Interviewer: What is the target?

Designer: An Immunity protein 35 domain-containing protein from Chloroflexota, possibly just one domain of it. The site is mainly a face of beta strands, mixing exposed hydrophobic side chains with charged ones.

Interviewer: Here is the target sequence: MSVQAQELKRLAEKVLSDLGVTDYSELQLTYALKVEGKWRVSFDYGHRGGFASATTRKLGSFAADAKSGEIEGMWLDRSWK
And the starting antibody Fv: VH: EVQLVESGGGLVQPGGSLRLSCAASGLTSSDSEMRWVRQAPGKGLEWVSLIDYDGAKAYADSVKGRFIISRHNSKNILYLQMNSLRAEDTAVYFCARFDFRVQERVWGQGTAVTVSA VL: DIQLTQSPSFLSASVGDRVTITCRASQGDRFLFAWYQQKPGRAPKLLIYAADRLESGVPSRFSGSGSGTVFTLTISSLQPEDFATYYCQQNHGESWTFGQGTKLEIK

Structure prediction before any mutation:
């Protein structure tokens, strides 16, 4: 029951949900690395500032156990650098 | 600004050993993924090895058992110990840094290794 | 195992031309896909990441697109400084895989 690359987007959505981020758009993975049984994943997502056309892409990342899918670390940034 | 400077390249005979270094400066974090990528004369880019922020390591099949990646976190220096060198290891060796948490990617300028009798 | 095959391997073009370079992956995902530019004697320079994201400081004449297994790099109006070798790259598991390169030469 190992975590495959196609499941990483669901894990990213879980990370946002666990951190209380629910009003976002267009979550996209931007990086993934699996080494020694651990995924390291980056993604971005749209944060709407109350306007449909005014969005800011924010960065998120996480580390997860590849066998169990347990999230071992989560990081969010307020905006792109 | 983050900069990476490789050193330690040179001429070595087949079967010999060489240790490459990559010194990092201007870092916002001491923990990151570091990689070695090489390029043989007139050829494309080939990934060699990585060491991740938590010390996890990986190697290309062509170098497993001969090359050892390591680093000093307190000195921000990445190493590649190259043993049992072969002519096909002749290349310019680049170090690269990636921090997946902020998507930072920086390359060094490379150090040349020539393996010839 | 991911194999990346670029086409063409060589491209001869004039300043002002629109050029397109294609990379075919045997498998993989768009979010793991990048394009690099390399000039002789220099380190590779990242142009595009996650298939279509422009790296900071890269001119807007560069763009990337694609999904599934076919990805393209487009230069909308070729400039003198764009003559270089271009590589596609994809992460898969622990390794980076690079395409064989496309050398873009002045006509």
């Amino acid at each position: 029951m190992s975590v495959q690359a196609q499941e990483l987007k669901r894990l990213a959505e879980k990370v946002l949900s666990d951190l209380g981020v629910t009003d976002y758009s267009e979550l996209q993975l931007t990086y993934a690395l699996k080494v020694e049984g651990k995924w390291r994943v980056s993604f971005d997502y749209g944060h709407r500032g109350g306007f449909a056309s005014a969005t800011t892409r924010k960065l998120g990342s996480f580390a997860a156990d590849a066998k169990s899918g347990e999230i071992e670390g989560m990081w969010l940034d307020r905006s792109w650098k | 600004e983050v900069q990476l400077v490789e050193s330690g390249g040179g001429l070595v005979q087949p079967g010999g050993s060489l240790r490459l270094s990559c010194a990092a400066s201007g870092l916002t974090s001491s923990d990151s993924e570091m990689r070695w990528v090489r390029q043989a004369p007139g050829k494309g880019l080939e990934w060699v090895s990585l060491i991740d922020y938590d010390g996890a390591k990986a190697y290309a099949d062509s170098v497993k058992g001969r090359f050892i990646i390591s680093r000093h976190n307190s000195k921000n220096i990445l190493y590649l110990q190259m043993n049992s060198l072969r002519a096909e290891d002749t290349a310019v060796y680049f170090c690269a840094r990636f921090d997946f948490r902020v998507q930072e990617r920086v390359w060094g300028q490379g150090t040349a290794v020539t393996v010839s009798a | 195992d991911i194999q990346l095959t670029q086409s063409p391997s060589f491209l001869s073009a004039s300043v002002g031309d629109r050029v397109t370079i294609t990379c075919r992956a045997s498998q993989g995902d768009r979010f793991l896909f990048a394009w690099y530019q390399q000039k002789p004697g220099r380190a590779p320079k990242l142009l595009i990441y996650a298939a279509d994201r422009l790296e900071s400081g890269v001119p807007s004449r560069f763009s990337g697109s694609g999904s599934g297994t076919v990805f393209t790099l487009t230069i909308s109006s070729l400039q003198p400084e764009d003559f270089a070798t271009y590589y596609c790259q994809q992460n898969h598991g622990e390794s980076w895989t690079f395409g064989q390169g496309t050398k873009l030469e002045i006509k």

Designer: Numbering is sequential along each chain. Binder residues carry VH or VL; all others are the target's. Every structure and change in binding here is computed, with no measurement to confirm it. Each round is compared with the reference, the best design so far.

Interviewer: VH Gln103 hydrogen-bonds to Thr30 and rests against Ser42 and Leu59. Would I regret ordering VH Gln103Asn?

Designer: Not really; predicted binding is about unchanged, and the reference stays. The shorter amide only grazes Leu59, suggesting the lost contacts contribute little.

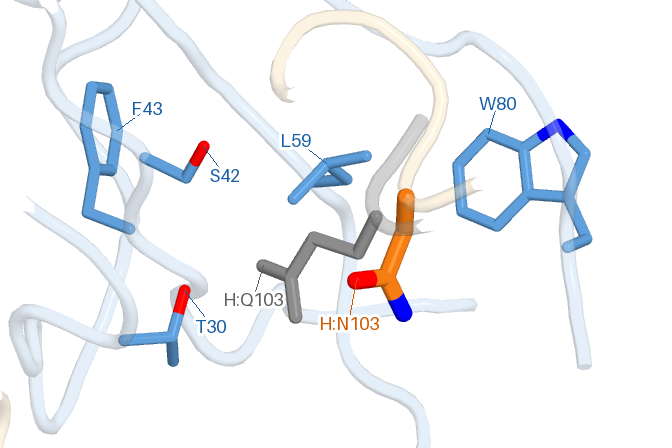
VH Gln103Asn near Thr30, Ser42 and Leu59, with the old side chain gray, the new one orange and target residues blue. Only one of the repeated predictions is pictured each time, with dashes for its possible hydrogen bonds; only those that persist from model to model count as bonds in the text.

Interviewer: VL Ala50 sits against Thr30. How does VL Ala50Arg affect the thermodynamics of binding?

Designer: Binding is predicted to become far less favorable. No reliable pose emerges, but arginine probably needs more room than this spot offers.

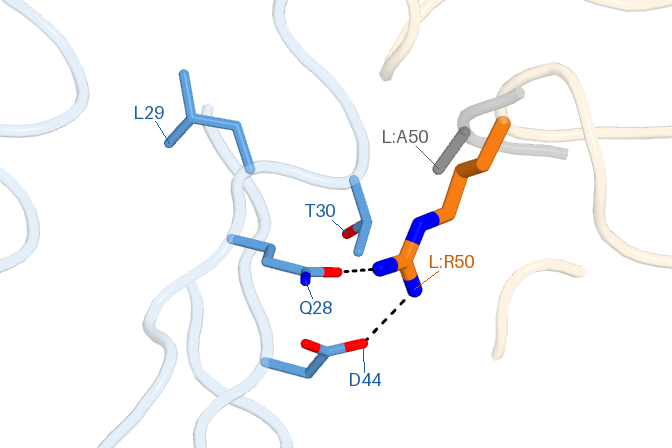
VL Ala50Arg near Gln28, Thr30 and Asp44.

Interviewer: VH Arg101 leans on Trp75, and VH Arg105 brushes Tyr31. Rate VH Arg101Glu/Arg105Leu for affinity.

Designer: Negative, the prediction says. The complex is too uncertain to read. Arginine suits an aromatic face better than glutamate does, though either substitution could be responsible.

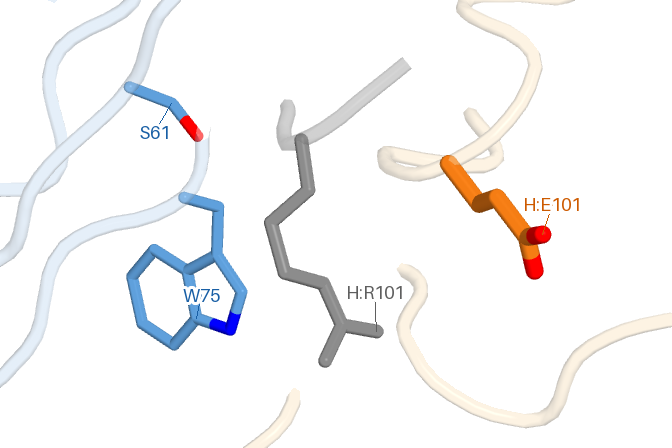
VH Arg101Glu, laid onto the reference pose, near Ser61 and Trp75.

Interviewer: VH Phe100 nestles among Tyr31, Arg40, Val41, Ser61 and Trp75, with a backbone hydrogen bond to Ser42. VL Gly93 skims Leu33 and Lys34. Would I regret VH Phe100Tyr/VL Gly93Leu?

Designer: Probably; predicted binding gets far worse, with no dependable pose. Both add bulk, and either might crowd the interface.

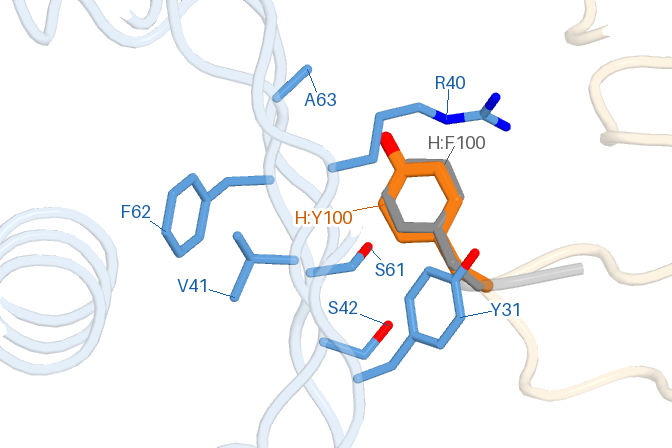
VH Phe100Tyr near Tyr31, Arg40, Ser42 and Phe62.

Interviewer: VL Ala50 touches Thr30. VL Arg53 hydrogen-bonds to Gln28 and forms a salt bridge with Asp44, near the like-charged Arg57. What does VL Ala50Pro/Arg53Tyr do to binding?

Designer: Its computed favorability goes down, and the pose is uncertain. Tyrosine cannot keep the salt bridge, and proline may strain the loop.

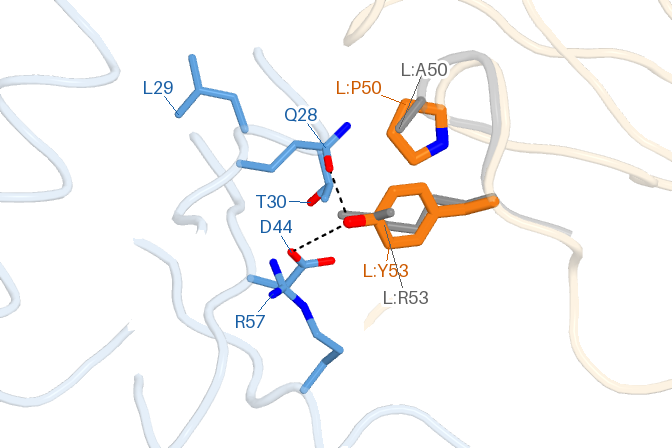
VL Ala50Pro/Arg53Tyr near Gln28, Thr30, Asp44 and Arg57.

Interviewer: VH Ala56 lies against Val35 and Glu36, and VH Gln103 against Thr30, Ser42 and Leu59. How do you rate VH Ala56Tyr/Gln103Tyr?

Designer: Strongly negative for predicted affinity. The model cannot place the binder reliably; perhaps one ring, or both, won't fit.

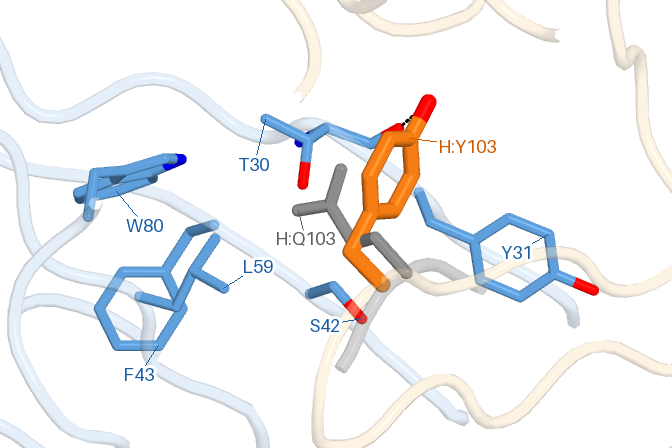
VH Gln103Tyr near Thr30, Ser42 and Leu59.

Interviewer: VL Asp29 grazes Ala5, and VL Leu32 meets Ala32. Is VL Asp29Glu/Leu32Tyr an order I'd regret?

Designer: No, predicted binding improves greatly, making this the reference. The glutamate has no steady contact, and the tyrosine still covers Ala32. Elsewhere, VH Gln103 gains a hydrogen bond to the Phe43 backbone and VL Asn91 one to Tyr31, while some packing is exchanged. The binder may seat better overall, but neither substitution can be credited alone.

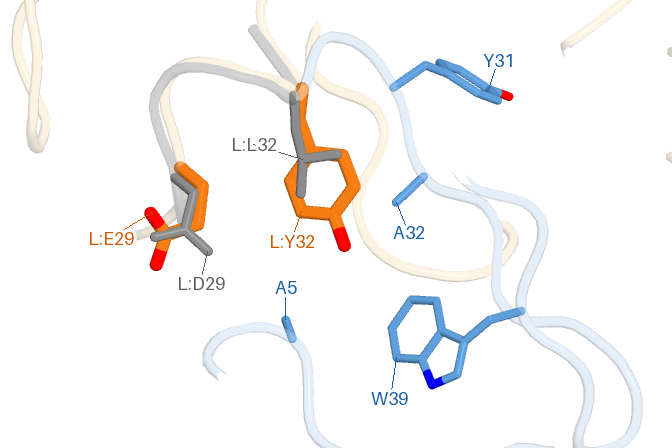
VL Asp29Glu/Leu32Tyr near Ala5, Tyr31 and Ala32.

Interviewer: VH Asp31 has no steady partner, while VH Arg35 hydrogen-bonds to Tyr31. How does binding respond to VH Asp31Ser/Arg35Asn?

Designer: It becomes less favorable in the model. Neither new residue holds a contact, and VL Asn91 also loses its bond to Tyr31. Asparagine is probably too short to stand in for arginine.

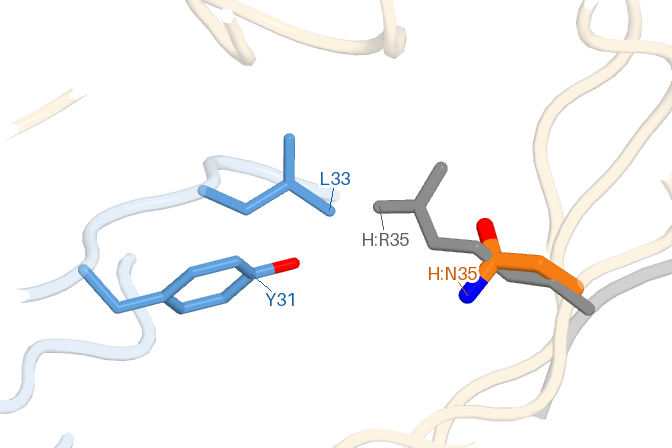
VH Arg35Asn near Tyr31 and Leu33.

Interviewer: VL Asn91 hydrogen-bonds to Tyr31 and the Ala32 backbone. Positive, negative or null for VL Asn91Tyr?

Designer: Negative for predicted affinity. The tyrosine rests on Tyr31 and bonds to the Thr30 backbone instead, while the binder loses links to Val35, Glu36 and Lys38. Accommodating the ring may loosen that end of the site.

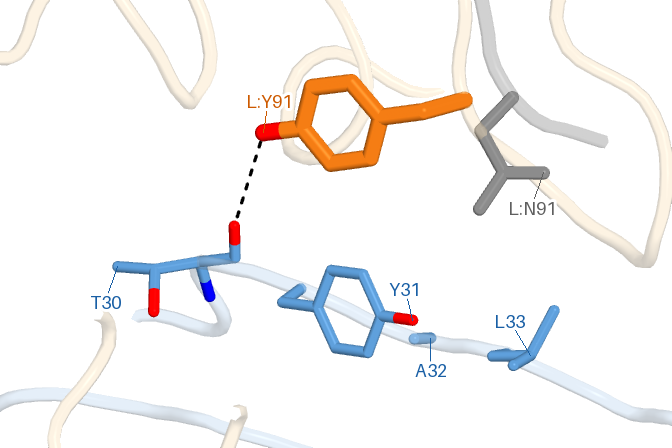
VL Asn91Tyr near Thr30, Tyr31 and Ala32.

Interviewer: VH Arg105 brushes Thr30 and Tyr31. The framework residue VL Tyr49 covers Thr30 and hydrogen-bonds to Lys81. Would I regret VH Arg105Met/VL Tyr49Asp?

Designer: Probably; modelled binding is far worse. Methionine finds no lasting partner, and aspartate only skims Trp80. Uncovering Thr30 is a plausible cost, though not isolated here.

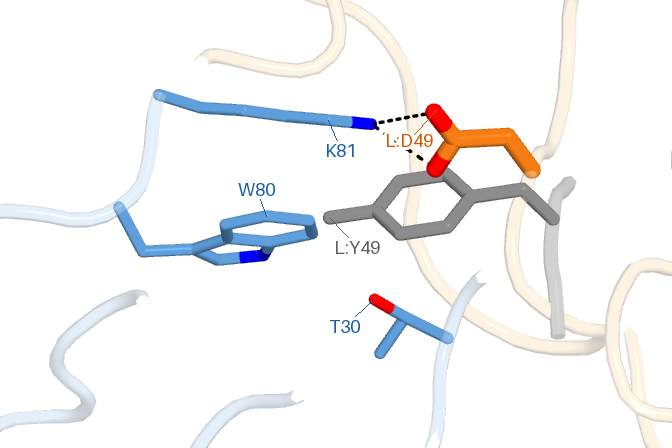
VL Tyr49Asp near Thr30, Trp80 and Lys81.

Interviewer: VH Asp54 forms salt bridges with Lys38 and Arg40, and VL Tyr49 contacts Thr30 and Lys81. What about the energetics of VH Asp54Thr/VL Tyr49Asn?

Designer: Predicted favorability falls. Threonine just reaches Arg40, and asparagine bonds to the Thr30 backbone. That seems poor compensation for losing both charge pairing and a ring.

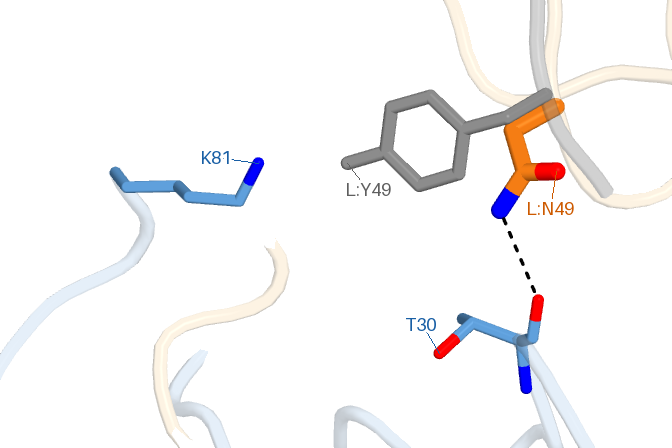
VL Tyr49Asn near Thr30 and Lys81.

Interviewer: VH Phe98 meets Tyr31, and VL Phe31 lies along Leu29 through Ala32. Your rating for VH Phe98Leu/VL Phe31Met?

Designer: Negative for computed affinity. Leucine still touches Tyr31, while methionine leaves it and reaches Ala5. Flat rings may fit around Tyr31 better than these aliphatic chains.

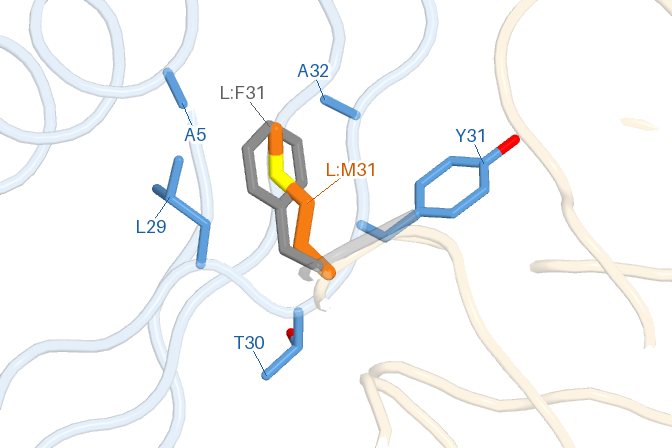
VL Phe31Met near Ala5, Leu29, Thr30, Tyr31 and Ala32.

Interviewer: Back to VL Ala50, against Thr30. Would I be sorry to order VL Ala50His?

Designer: Probably; predicted binding drops sharply, leaving no trustworthy pose. Histidine and arginine each do this alone, which points to a size limit.

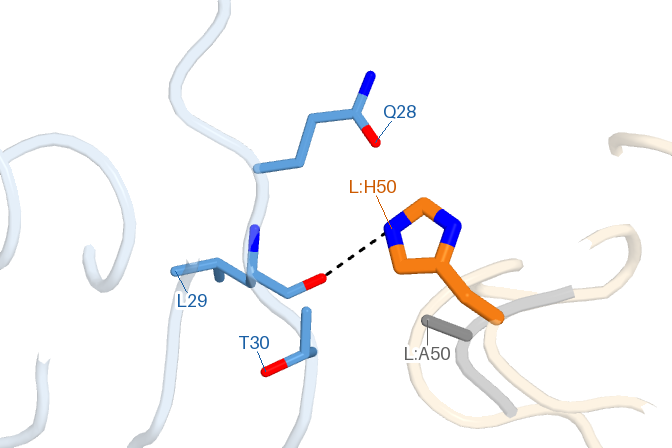
VL Ala50His near Gln28, Leu29 and Thr30.

Interviewer: VH Glu33 hydrogen-bonds to Tyr31 and presses against it and Leu33. VL Tyr32 covers Ala32. How favorable is VH Glu33Asn/VL Tyr32Arg?

Designer: Far less so, by prediction, and the pose is unresolved. Asparagine may fall short of Tyr31, or arginine's charge may sit poorly on hydrophobic Ala32.

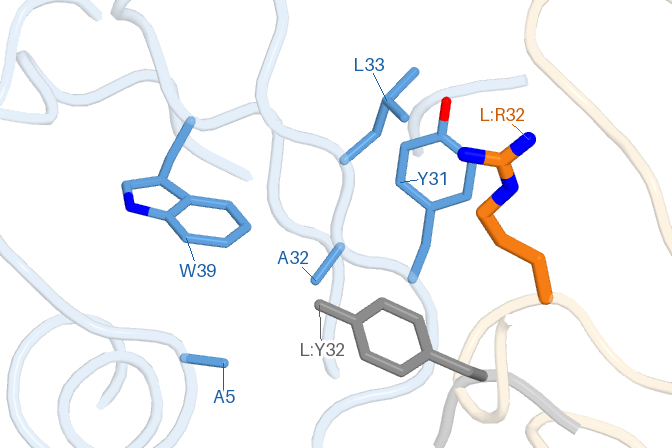
VL Tyr32Arg near Ala5, Tyr31 and Ala32.

Interviewer: VH Glu33 engages Tyr31 and Leu33, and VH Lys57 makes a backbone hydrogen bond to Glu36. Rate VH Glu33Tyr/Lys57Tyr.

Designer: Strongly negative for expected affinity. VH Tyr33 touches Tyr31, Leu33 and Arg40, bonding to the Leu33 backbone instead of Tyr31; VH Tyr57 skims Val35 and Glu36. The pose shifts and VL Asn91 loses its hydrogen bonds, so the added bulk may displace the binder.

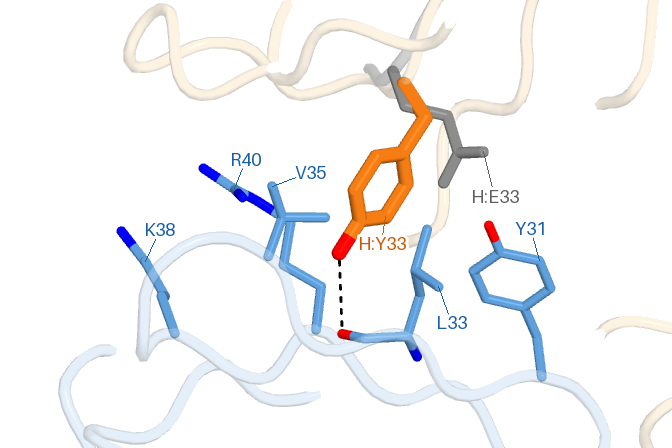
VH Glu33Tyr near Tyr31, Leu33 and Arg40.

Interviewer: VH Phe98 rests on Tyr31. Would I regret VH Phe98Tyr?

Designer: No, predicted binding improves, and this becomes the reference. The ring stays on Tyr31 while the new hydroxyl bonds to Ser42, probably explaining the gain. VL Trp96 also replaces VL Asn91 as a hydrogen-bond partner of Tyr31.

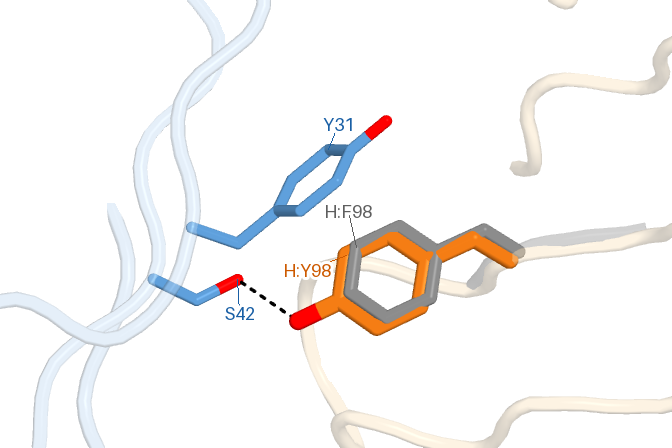
VH Phe98Tyr near Tyr31 and Ser42.

Interviewer: VH Lys57 has its backbone bond to Glu36, and VL Asn91 now just leans on Tyr31. How does VH Lys57Thr/VL Asn91Gln affect binding?

Designer: Computed favorability rises, so both carry into the reference. Threonine has no steady contact, but glutamine bonds to the Ala32 backbone. VH Tyr53 gains a bond to Tyr31 as VH Arg35 loses its own, and VH Asp52 loses a salt bridge to Arg40. Glutamine's extra reach without a ring's bulk may help, though the substitutions aren't separated.

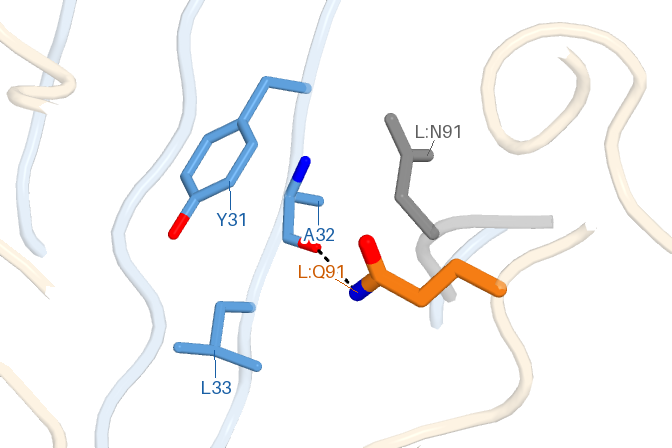
VL Asn91Gln near Tyr31, Ala32 and Leu33.

Interviewer: VH Glu33 still bonds to Tyr31, and VH Phe100's pocket now includes Phe62. How would you rate VH Glu33Phe/Phe100Tyr?

Designer: Negative, as predicted affinity goes. VH Phe33 touches Tyr31, Leu33 and Arg40 but offers no hydrogen bond. VH Tyr100 keeps Arg40, Ser42, Ser61 and Trp75 but loses Tyr31, Val41 and Phe62. Either the missing bond or the poorer pocket fit could explain it.

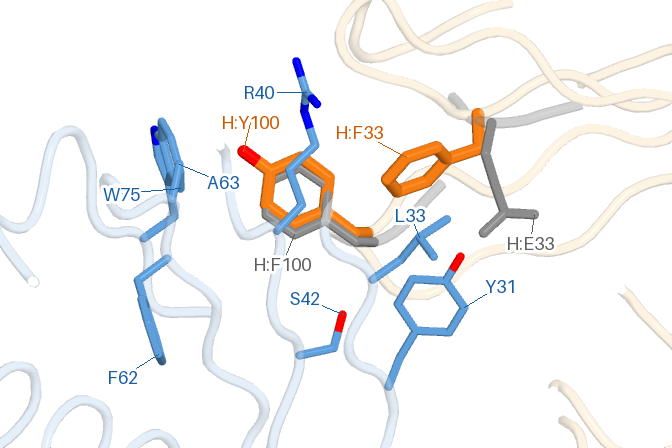
VH Glu33Phe/Phe100Tyr near Tyr31, Arg40, Phe62 and Trp75.

Interviewer: Which design is best overall?

Designer: The one carrying VH Lys57Thr/Phe98Tyr and VL Asp29Glu/Leu32Tyr/Asn91Gln. It is predicted to bind far better than the start, with a confidently modelled interface.
Its sequences: VH: EVQLVESGGGLVQPGGSLRLSCAASGLTSSDSEMRWVRQAPGKGLEWVSLIDYDGATAYADSVKGRFIISRHNSKNILYLQMNSLRAEDTAVYFCARYDFRVQERVWGQGTAVTVSA VL: DIQLTQSPSFLSASVGDRVTITCRASQGERFYFAWYQQKPGRAPKLLIYAADRLESGVPSRFSGSGSGTVFTLTISSLQPEDFATYYCQQQHGESWTFGQGTKLEIK

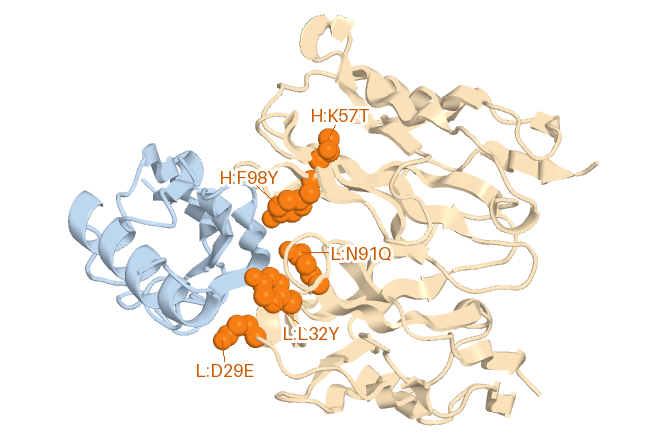
The final complex, target pale blue and binder pale orange, with side chains that differ from the start as orange spheres.

Interviewer: So what does this target want from a binder?

Designer: The predictions favor surrounding Tyr31 with rings and hydrogen-bond partners: VH Glu33, VH Tyr53, VL Phe31 and VH Tyr98, whose hydroxyl also reaches Ser42. They favor VH Phe100 between Arg40 and Trp75, VL Tyr49 over Thr30, VL Tyr32 over Ala32 and VL Gln91 at the Ala32 backbone. Complementary charges sit at the edges: VH Asp54 facing Lys38 and Arg40, and VL Arg53 facing Asp44. Much of this rests on paired substitutions, so individual roles remain inferred.

The clearest things to avoid are bulk at VL Ala50 and tyrosine at VL position 91. Designs that replace VH Glu33, add a hydroxyl to VH Phe100, shrink VL Tyr49 or remove those edge charges are also predicted to bind less well.